# Mutating a nanobody at the acidic face of a bacterial flavodoxin-like domain

The surface covered by this nanobody consists of the end of a helix, the loop leading out of it, and a neighbouring acidic loop. It offers carboxylates, exposed backbone and small nonpolar side chains. The target is a bacterial flavodoxin-like domain-containing protein, and the binder is a VHH of 113 residues. All structures here are predicted, and effects on binding are computed from them rather than measured.

Target sequence: MPFSPKKLLLTYDAAGGACKRVVPRMQRMLEDRAFVVTVSEIAAAPTDLSAFDGVVIGTPVSLRGEGPTAAVVDWVKKAEGLDEKRVGLFSVFWLREGPALDRLRAQLAEVGAEVVIAYAYWAARPAEGEHLLPAECMIRIR

Starting nanobody: DVQLQASGGGSVQAGGSLRLSCVASQNISRIESMGWYRQVPGSQRERVALIGSLSTHYAGSVEGRFTISRDNAKNSIYLQMNNLKPEDSAVYYCRALNNGYYWGQGTQVTVSS

Predicted structure:
Amino acid sequence: MPFSPKKLLLTYDAAGGACKRVVPRMQRMLEDRAFVVTVSEIAAAPTDLSAFDGVVIGTPVSLRGEGPTAAVVDWVKKAEGLDEKRVGLFSVFWLREGPALDRLRAQLAEVGAEVVIAYAYWAARPAEGEHLLPAECMIRIR
Amino acid sequence: DVQLQASGGGSVQAGGSLRLSCVASQNISRIESMGWYRQVPGSQRERVALIGSLSTHYAGSVEGRFTISRDNAKNSIYLQMNNLKPEDSAVYYCRALNNGYYWGQGTQVTVSS
Repeated sequence: MPFSPKKLLLTYDAAGGACKRVVPRMQRMLEDRAFVVTVSEIAAAPTDLSAFDGVVIGTPVSLRGEGPTAAVVDWVKKAEGLDEKRVGLFSVFWLREGPALDRLRAQLAEVGAEVVIAYAYWAARPAEGEHLLPAECMIRIR
Repeated sequence: DVQLQASGGGSVQAGGSLRLSCVASQNISRIESMGWYRQVPGSQRERVALIGSLSTHYAGSVEGRFTISRDNAKNSIYLQMNNLKPEDSAVYYCRALNNGYYWGQGTQVTVSS
């Protein structure tokens, strides 16, 4: 069994710019935890996930708390290799967190993926709790 | 933790049918998804069918012949396997996703020519 680093896809919907407030620091913190991270906006994200040990998926949330975005939902429908894949989820909201993470968790369970962490970032203080998702990924994605 | 008990395997001639059952120790309405997987010695385990709260998924090789279903009152899922072929021979496993993956013991299916 090789001691090669674990590979993550970090993908997110860039609509409205909210996820960009957290993704660069999230990438660095995952890399500090010895992951090899491929970062991709959802519109260009690979759908064949066989090369990745885990996936982190992010969605912005509307001011009314609506989400996940259709782009994220559609990508999950197209993705191959989510069965038995460990997944981290995040959302980024300004006013209302809403049900986006619960909805994504349910969608991923339908295709056999295990959500190991879900965290909603408040866009006004994106550093709050920033370590939680990367730390849980390190523990749970092997 | 979810405990799973699979049954219904056996020997059948090609073209025949079998129905596998998997009983869960917990209320399956709380389980995120359940499925059937199969493995032939020396090969990787493959997904046969998966059932969530809203959807079902099948391997291409069994689509149209196999049907996964659930019965919440009996805490069970089933795999109806029709028009069986020798290549369907394998050990079949039930799996639950509920804060981790939980597997039942296998049940052997053998399809003779």

Numbering is sequential along each chain and follows no antibody scheme. In the starting model, the binder's CDR1 and CDR2 meet the target's helix at A109, E110 and V111. CDR3 lies along the target's G112 to E114 and reaches D83 and E84, an acidic pair also held by framework residues Y37, R45 and R47. Each variant is compared with the parent sequence, the best design up to that point. All mutations are in the binder.

## S33→A, S53→R and L97→I

These mutations, one in each CDR, greatly reduce predicted binding. In the parent, S33 hydrogen-bonds to the backbone of target A109, S53 hydrogen-bonds to target E110, and L97 lies against target A109, G112 and E114. Alanine lacks the hydroxyl, arginine is much longer than serine, and isoleucine branches closer to the backbone than leucine. The variant cannot be placed reliably on the target, and no single mutation can be blamed.

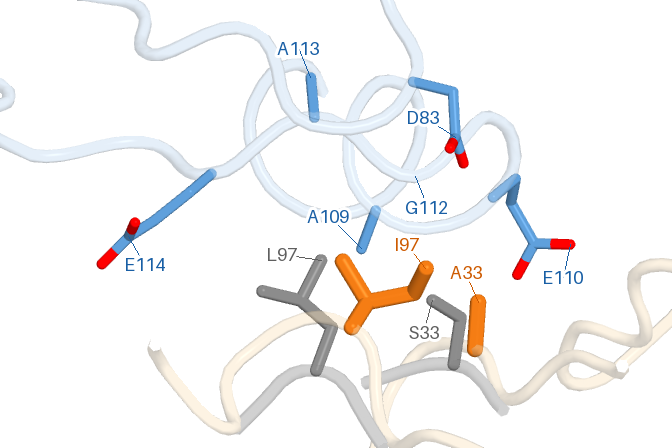
L97→I and S33→A are laid onto the parent's pose near target A109, G112 and E114, with old side chains gray, new ones orange and target residues blue. Each close-up shows one of several predicted models, with close polar atoms joined by dashes; the text counts only contacts that most of the models share.

## S55→G, R95→N and L97→M

With S55→G in CDR2 and R95→N and L97→M in CDR3, the modelled interface deteriorates sharply. Glycine removes a hydroxyl beside target E110, and asparagine cannot replace the salt bridges from R95 to target D83 and E84. Methionine keeps position 97 nonpolar but makes it more flexible. No dependable pose emerges, perhaps because polar anchors are removed at both the helix and the acidic loop.

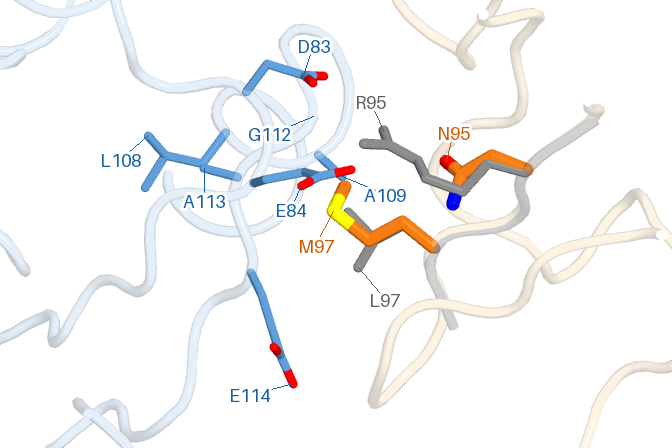
L97→M and R95→N are superimposed on the parent's pose beside target D83, E84, A109 and G112.

## L97→F and N99→L

This CDR3 pair gives a large predicted loss. The parent's L97 sits where the target's helix turns into a loop, while N99 only grazes target E114. A rigid ring may fit that turn poorly, or leucine may be unsuitable near the carboxylate. The variant's position is too uncertain to distinguish these possibilities.

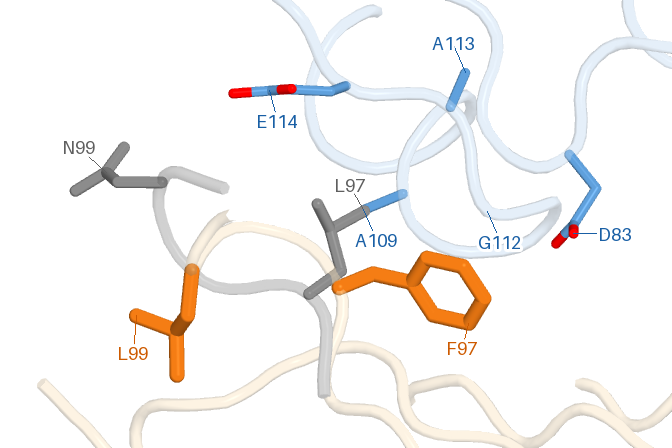
L97→F and N99→L are overlaid on the parent's pose with target A109, G112 and E114.

## L54→V and Y101→F

Combining L54→V in CDR2 with Y101→F in CDR3 is predicted to destabilize the complex severely. L54 binds target E110 through its backbone, which valine could also do in principle. Y101 rests on target E84 and E114 and hydrogen-bonds to the backbone of E84, G112 and E114. Phenylalanine retains the ring without its hydroxyl, a plausible cost in such polar surroundings, although the mutation is not isolated and no convincing pose is found.

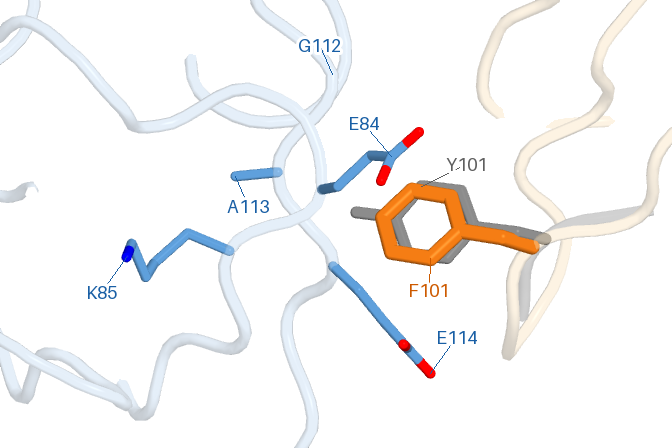
Y101→F is shown beside target E84, G112 and E114.

## L54→I

L54→I alone improves predicted binding. The backbone hydrogen bond to target E110 persists, and the isoleucine now also packs against that residue. Glutamate has a nonpolar stem beneath its charge, and moving the binder's branch point inward may bring a methyl group against it. Valine branches similarly, but its variant also altered position 101, so the two are not directly comparable. I54 enters the parent sequence.

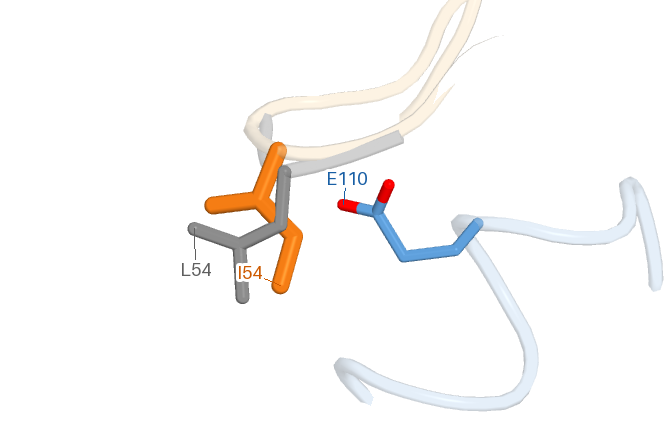
L54→I is shown next to target E110.

## E32→L, S53→F and T56→P

The variant carrying E32→L in CDR1 with S53→F and T56→P in CDR2 is predicted to bind far worse. In the parent, E32 leans on target A109, S53 bonds to target E110, and T56 has no consistent partner. Phenylalanine adds bulk beside the helix, and proline restricts the backbone next to residues that hold E110. Either could disturb CDR2, but the model settles on no clear arrangement.

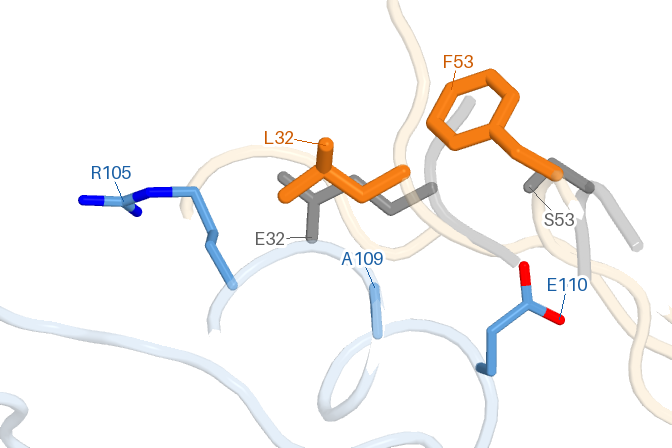
S53→F and E32→L are shown with target R105, A109 and E110.

## R95→K

Although it preserves the charge, R95→K in CDR3 causes a large predicted loss. The parent's arginine forms salt bridges with target D83 and E84, whereas the lysine variant has no trustworthy pose. A flat guanidinium group donates hydrogen bonds across a wider span than lysine's amine, which suggests that the acidic loop needs this geometry as well as a positive charge.

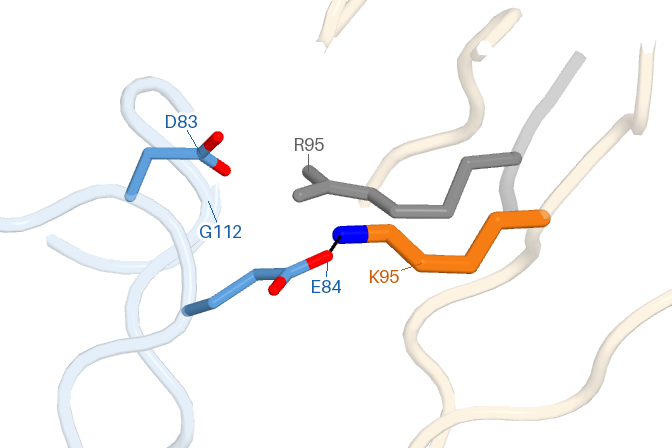
R95→K is shown facing target D83, E84 and G112.

## E32→R and S33→R

Predicted binding falls steeply with E32→R and S33→R in CDR1. Both original residues meet target A109, E32 by packing and S33 by a hydrogen bond to the backbone. The target is acidic nearby, but this spot is an alanine on a helix and may have little room for long, charged side chains. Their actual contacts remain unknown because the binder's placement is unresolved.

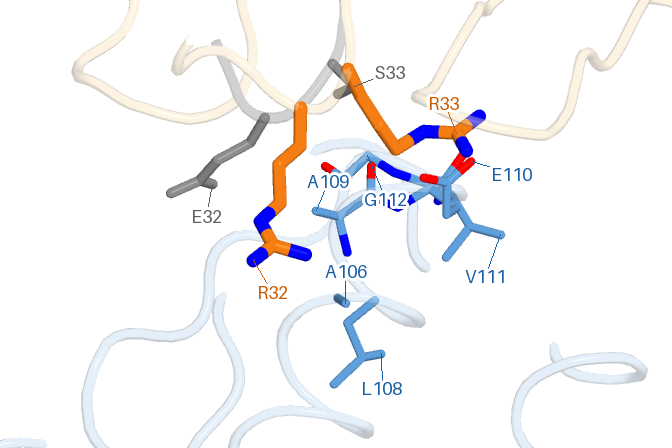
S33→R and E32→R are laid onto the parent's pose along target L108, A109 and E110.

## E32→P and S53→V

E32→P in CDR1 and S53→V in CDR2 together yield a predicted gain. Proline packs on target A109 as the glutamate did. Valine gives up the serine's side-chain hydrogen bond to target E110 but keeps the backbone one, so the hydroxyl is dispensable in this combination. No new contact explains the gain, though these more constrained residues may steady the loops. Both mutations are carried forward.

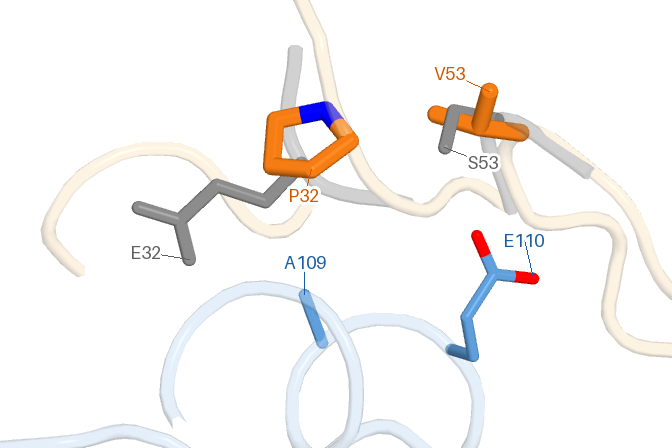
S53→V and E32→P are shown against target A109 and E110.

## N98→L, G100→L and Y101→S

The modelled interface improves when CDR3 receives N98→L, G100→L and Y101→S. Position 98 has no stable target contact before or after. G100, which by now only skims target E114, becomes a leucine that lightly touches E114, V116 and R140. Serine gives up the tyrosine's packing and its bonds to the target backbone, and instead hydrogen-bonds to E114.

The binder's R95 also changes partners, releasing target E84 while gaining a salt bridge to E114 and a hydrogen bond to the backbone of G112. Framework R45 regains the salt bridge to E84 seen in the starting model, and P32 loosens from target A109. Removing the ring may make room for this rearrangement, but the gain belongs to the three mutations jointly, and all join the parent sequence.

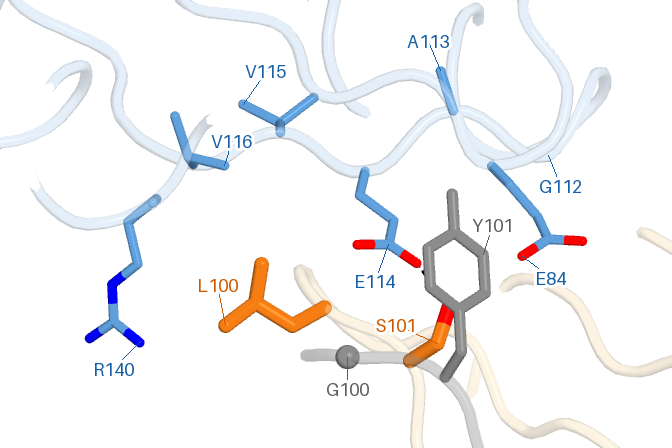
Y101→S and G100→L are shown with target E84, E114, V116 and R140.

## R95→K in the altered CDR3

In this parent, R95→K reduces predicted binding substantially. Arginine links target D83, E114 and the backbone of G112, whereas lysine forms a salt bridge only with E84. The binder also loses the R45 bridge to E84, the packing of L97 on A109, and a hydrogen bond from N99 to target R105, while S33 gains packing on A109. The spread of these changes suggests that R95 helps to position the whole CDR3 loop.

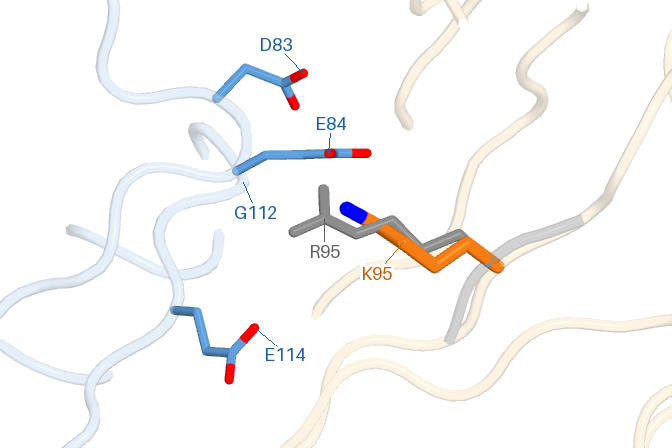
R95→K is shown among target D83, E84, G112 and E114.

## I54→Y and R95→K

Pairing I54→Y in CDR2 with R95→K is predicted to destabilize the complex markedly. Tyrosine keeps both the backbone hydrogen bond and the packing at target E110. Lysine merely brushes target D83, E84 and G112, and the L97 contact with A109 and the N99 bond to R105 again disappear as S33 packs on A109. Since lysine alone is already costly, the result says little about tyrosine.

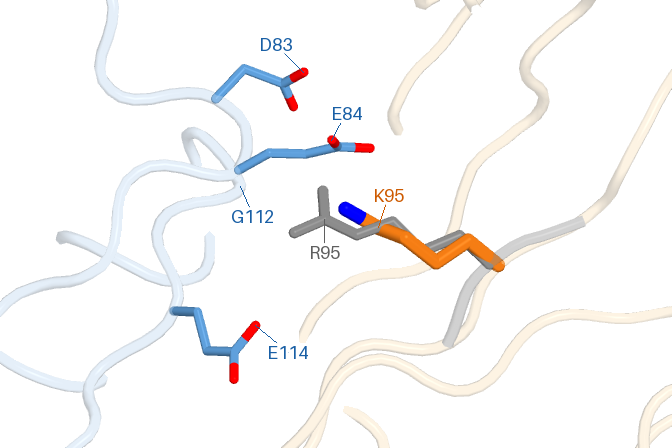
R95→K, from the variant that also carries I54→Y, is shown near target D83, E84, G112 and E114.

## S101→Y

Restoring the original CDR3 tyrosine with S101→Y brings a large predicted loss. The parent's serine hydrogen-bonds to target E114, while the variant cannot be docked with any certainty. Tyrosine was well accommodated in the starting loop, so the preference appears to depend on context. With L98 and L100 present and R95 reaching toward G112 and E114, the ring may no longer fit.

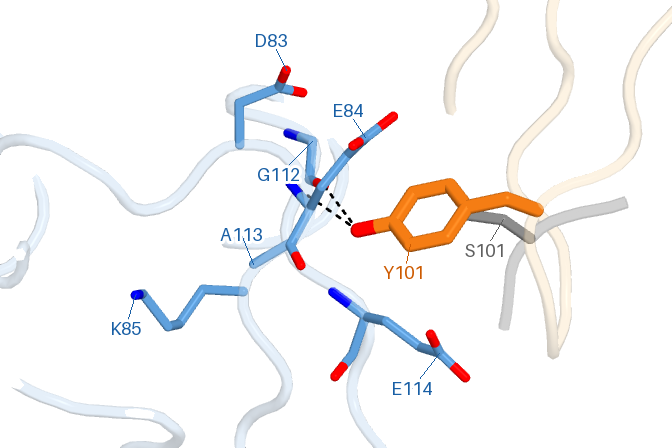
S101→Y is shown with target E84, G112 and E114.

## V53→I, R95→K and N99→G

With V53→I in CDR2 and R95→K and N99→G in CDR3, the nanobody is predicted to bind much worse. Isoleucine enlarges a residue whose backbone binds target E110. Glycine removes the N99 side chain that bonds to target R105, and may loosen the backbone that pairs with target V115. No reliable pose remains, and because lysine could account for the loss by itself, the other mutations cannot be judged.

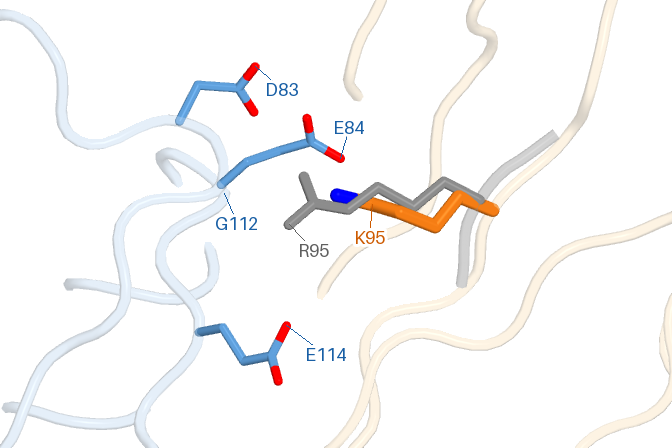
R95→K, from the variant with V53→I and N99→G, is shown beside target D83, E84, G112 and E114.

## P32→D

The modelled interface deteriorates greatly with P32→D in CDR1. Proline makes only slight contact with target A109, whereas aspartate forms a salt bridge with target R105 and the binder shifts position. The new ion pair apparently fails to compensate for that displacement or for the loss of proline's rigidity. Acidity alone is an incomplete explanation, since the starting design has glutamate here.

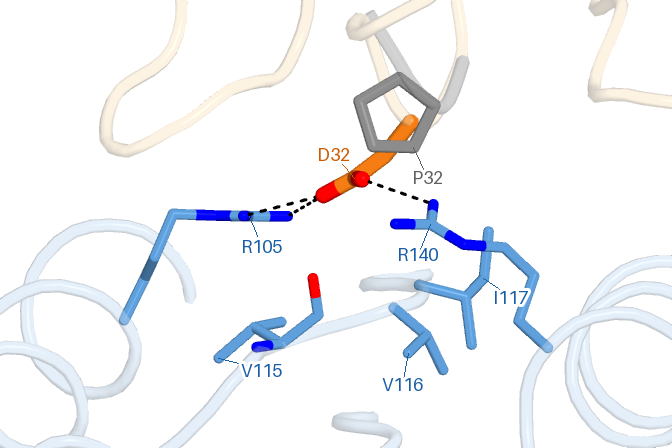
P32→D is shown near target R105, V115 and V116, with the parent binder laid onto the new pose.

## The resulting design

The best design carries E32→P, S53→V, L54→I, N98→L, G100→L and Y101→S. It is predicted to bind far better than the starting nanobody, although its modelled interface is only moderately confident.

Final nanobody: DVQLQASGGGSVQAGGSLRLSCVASQNISRIPSMGWYRQVPGSQRERVALIGVISTHYAGSVEGRFTISRDNAKNSIYLQMNNLKPEDSAVYYCRALLNLSYWGQGTQVTVSS

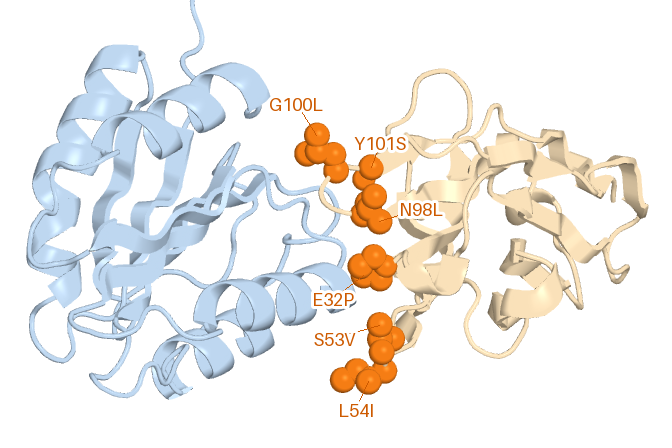
The final complex has the target in pale blue and the binder in pale orange, with side chains that differ from the start as orange spheres.

## What this target asks of a binder

At the target's acidic loops, the predictions favor arginine at binder position 95, spanning D83, E114 and the backbone of G112. The framework completes this region, with R47 and R45 pairing with D83 and E84, and Y37 and W103 providing aromatic packing. These framework roles rest on modelled contacts alone, as the residues are never mutated.

At the helix, the favored CDR2 holds target E110 through the backbone of positions 53 to 55 and through the side chains of S55 and H57. Compact branched residues suit positions 53 and 54, with isoleucine at 54 the only individually demonstrated predicted gain, and L50 covers target V111. Proline at 32 and a small hydrogen-bonding serine at 33 lie beside target A109. In CDR3, the best model has leucine at 97 across the helix exit, asparagine at 99 bonding to target R105 and V115, and serine at 101 bonding to target E114 in the loop containing L98 and L100.

The clearest mutations to avoid are lysine at 95, aspartate at 32, and tyrosine at 101 in the altered loop. Replacing S33 or L97, or placing a large residue at 53, also accompanies predicted losses, but only in combination with other mutations. Overall, the predictions favor side chains that fit the existing pose over charge added simply to complement the target.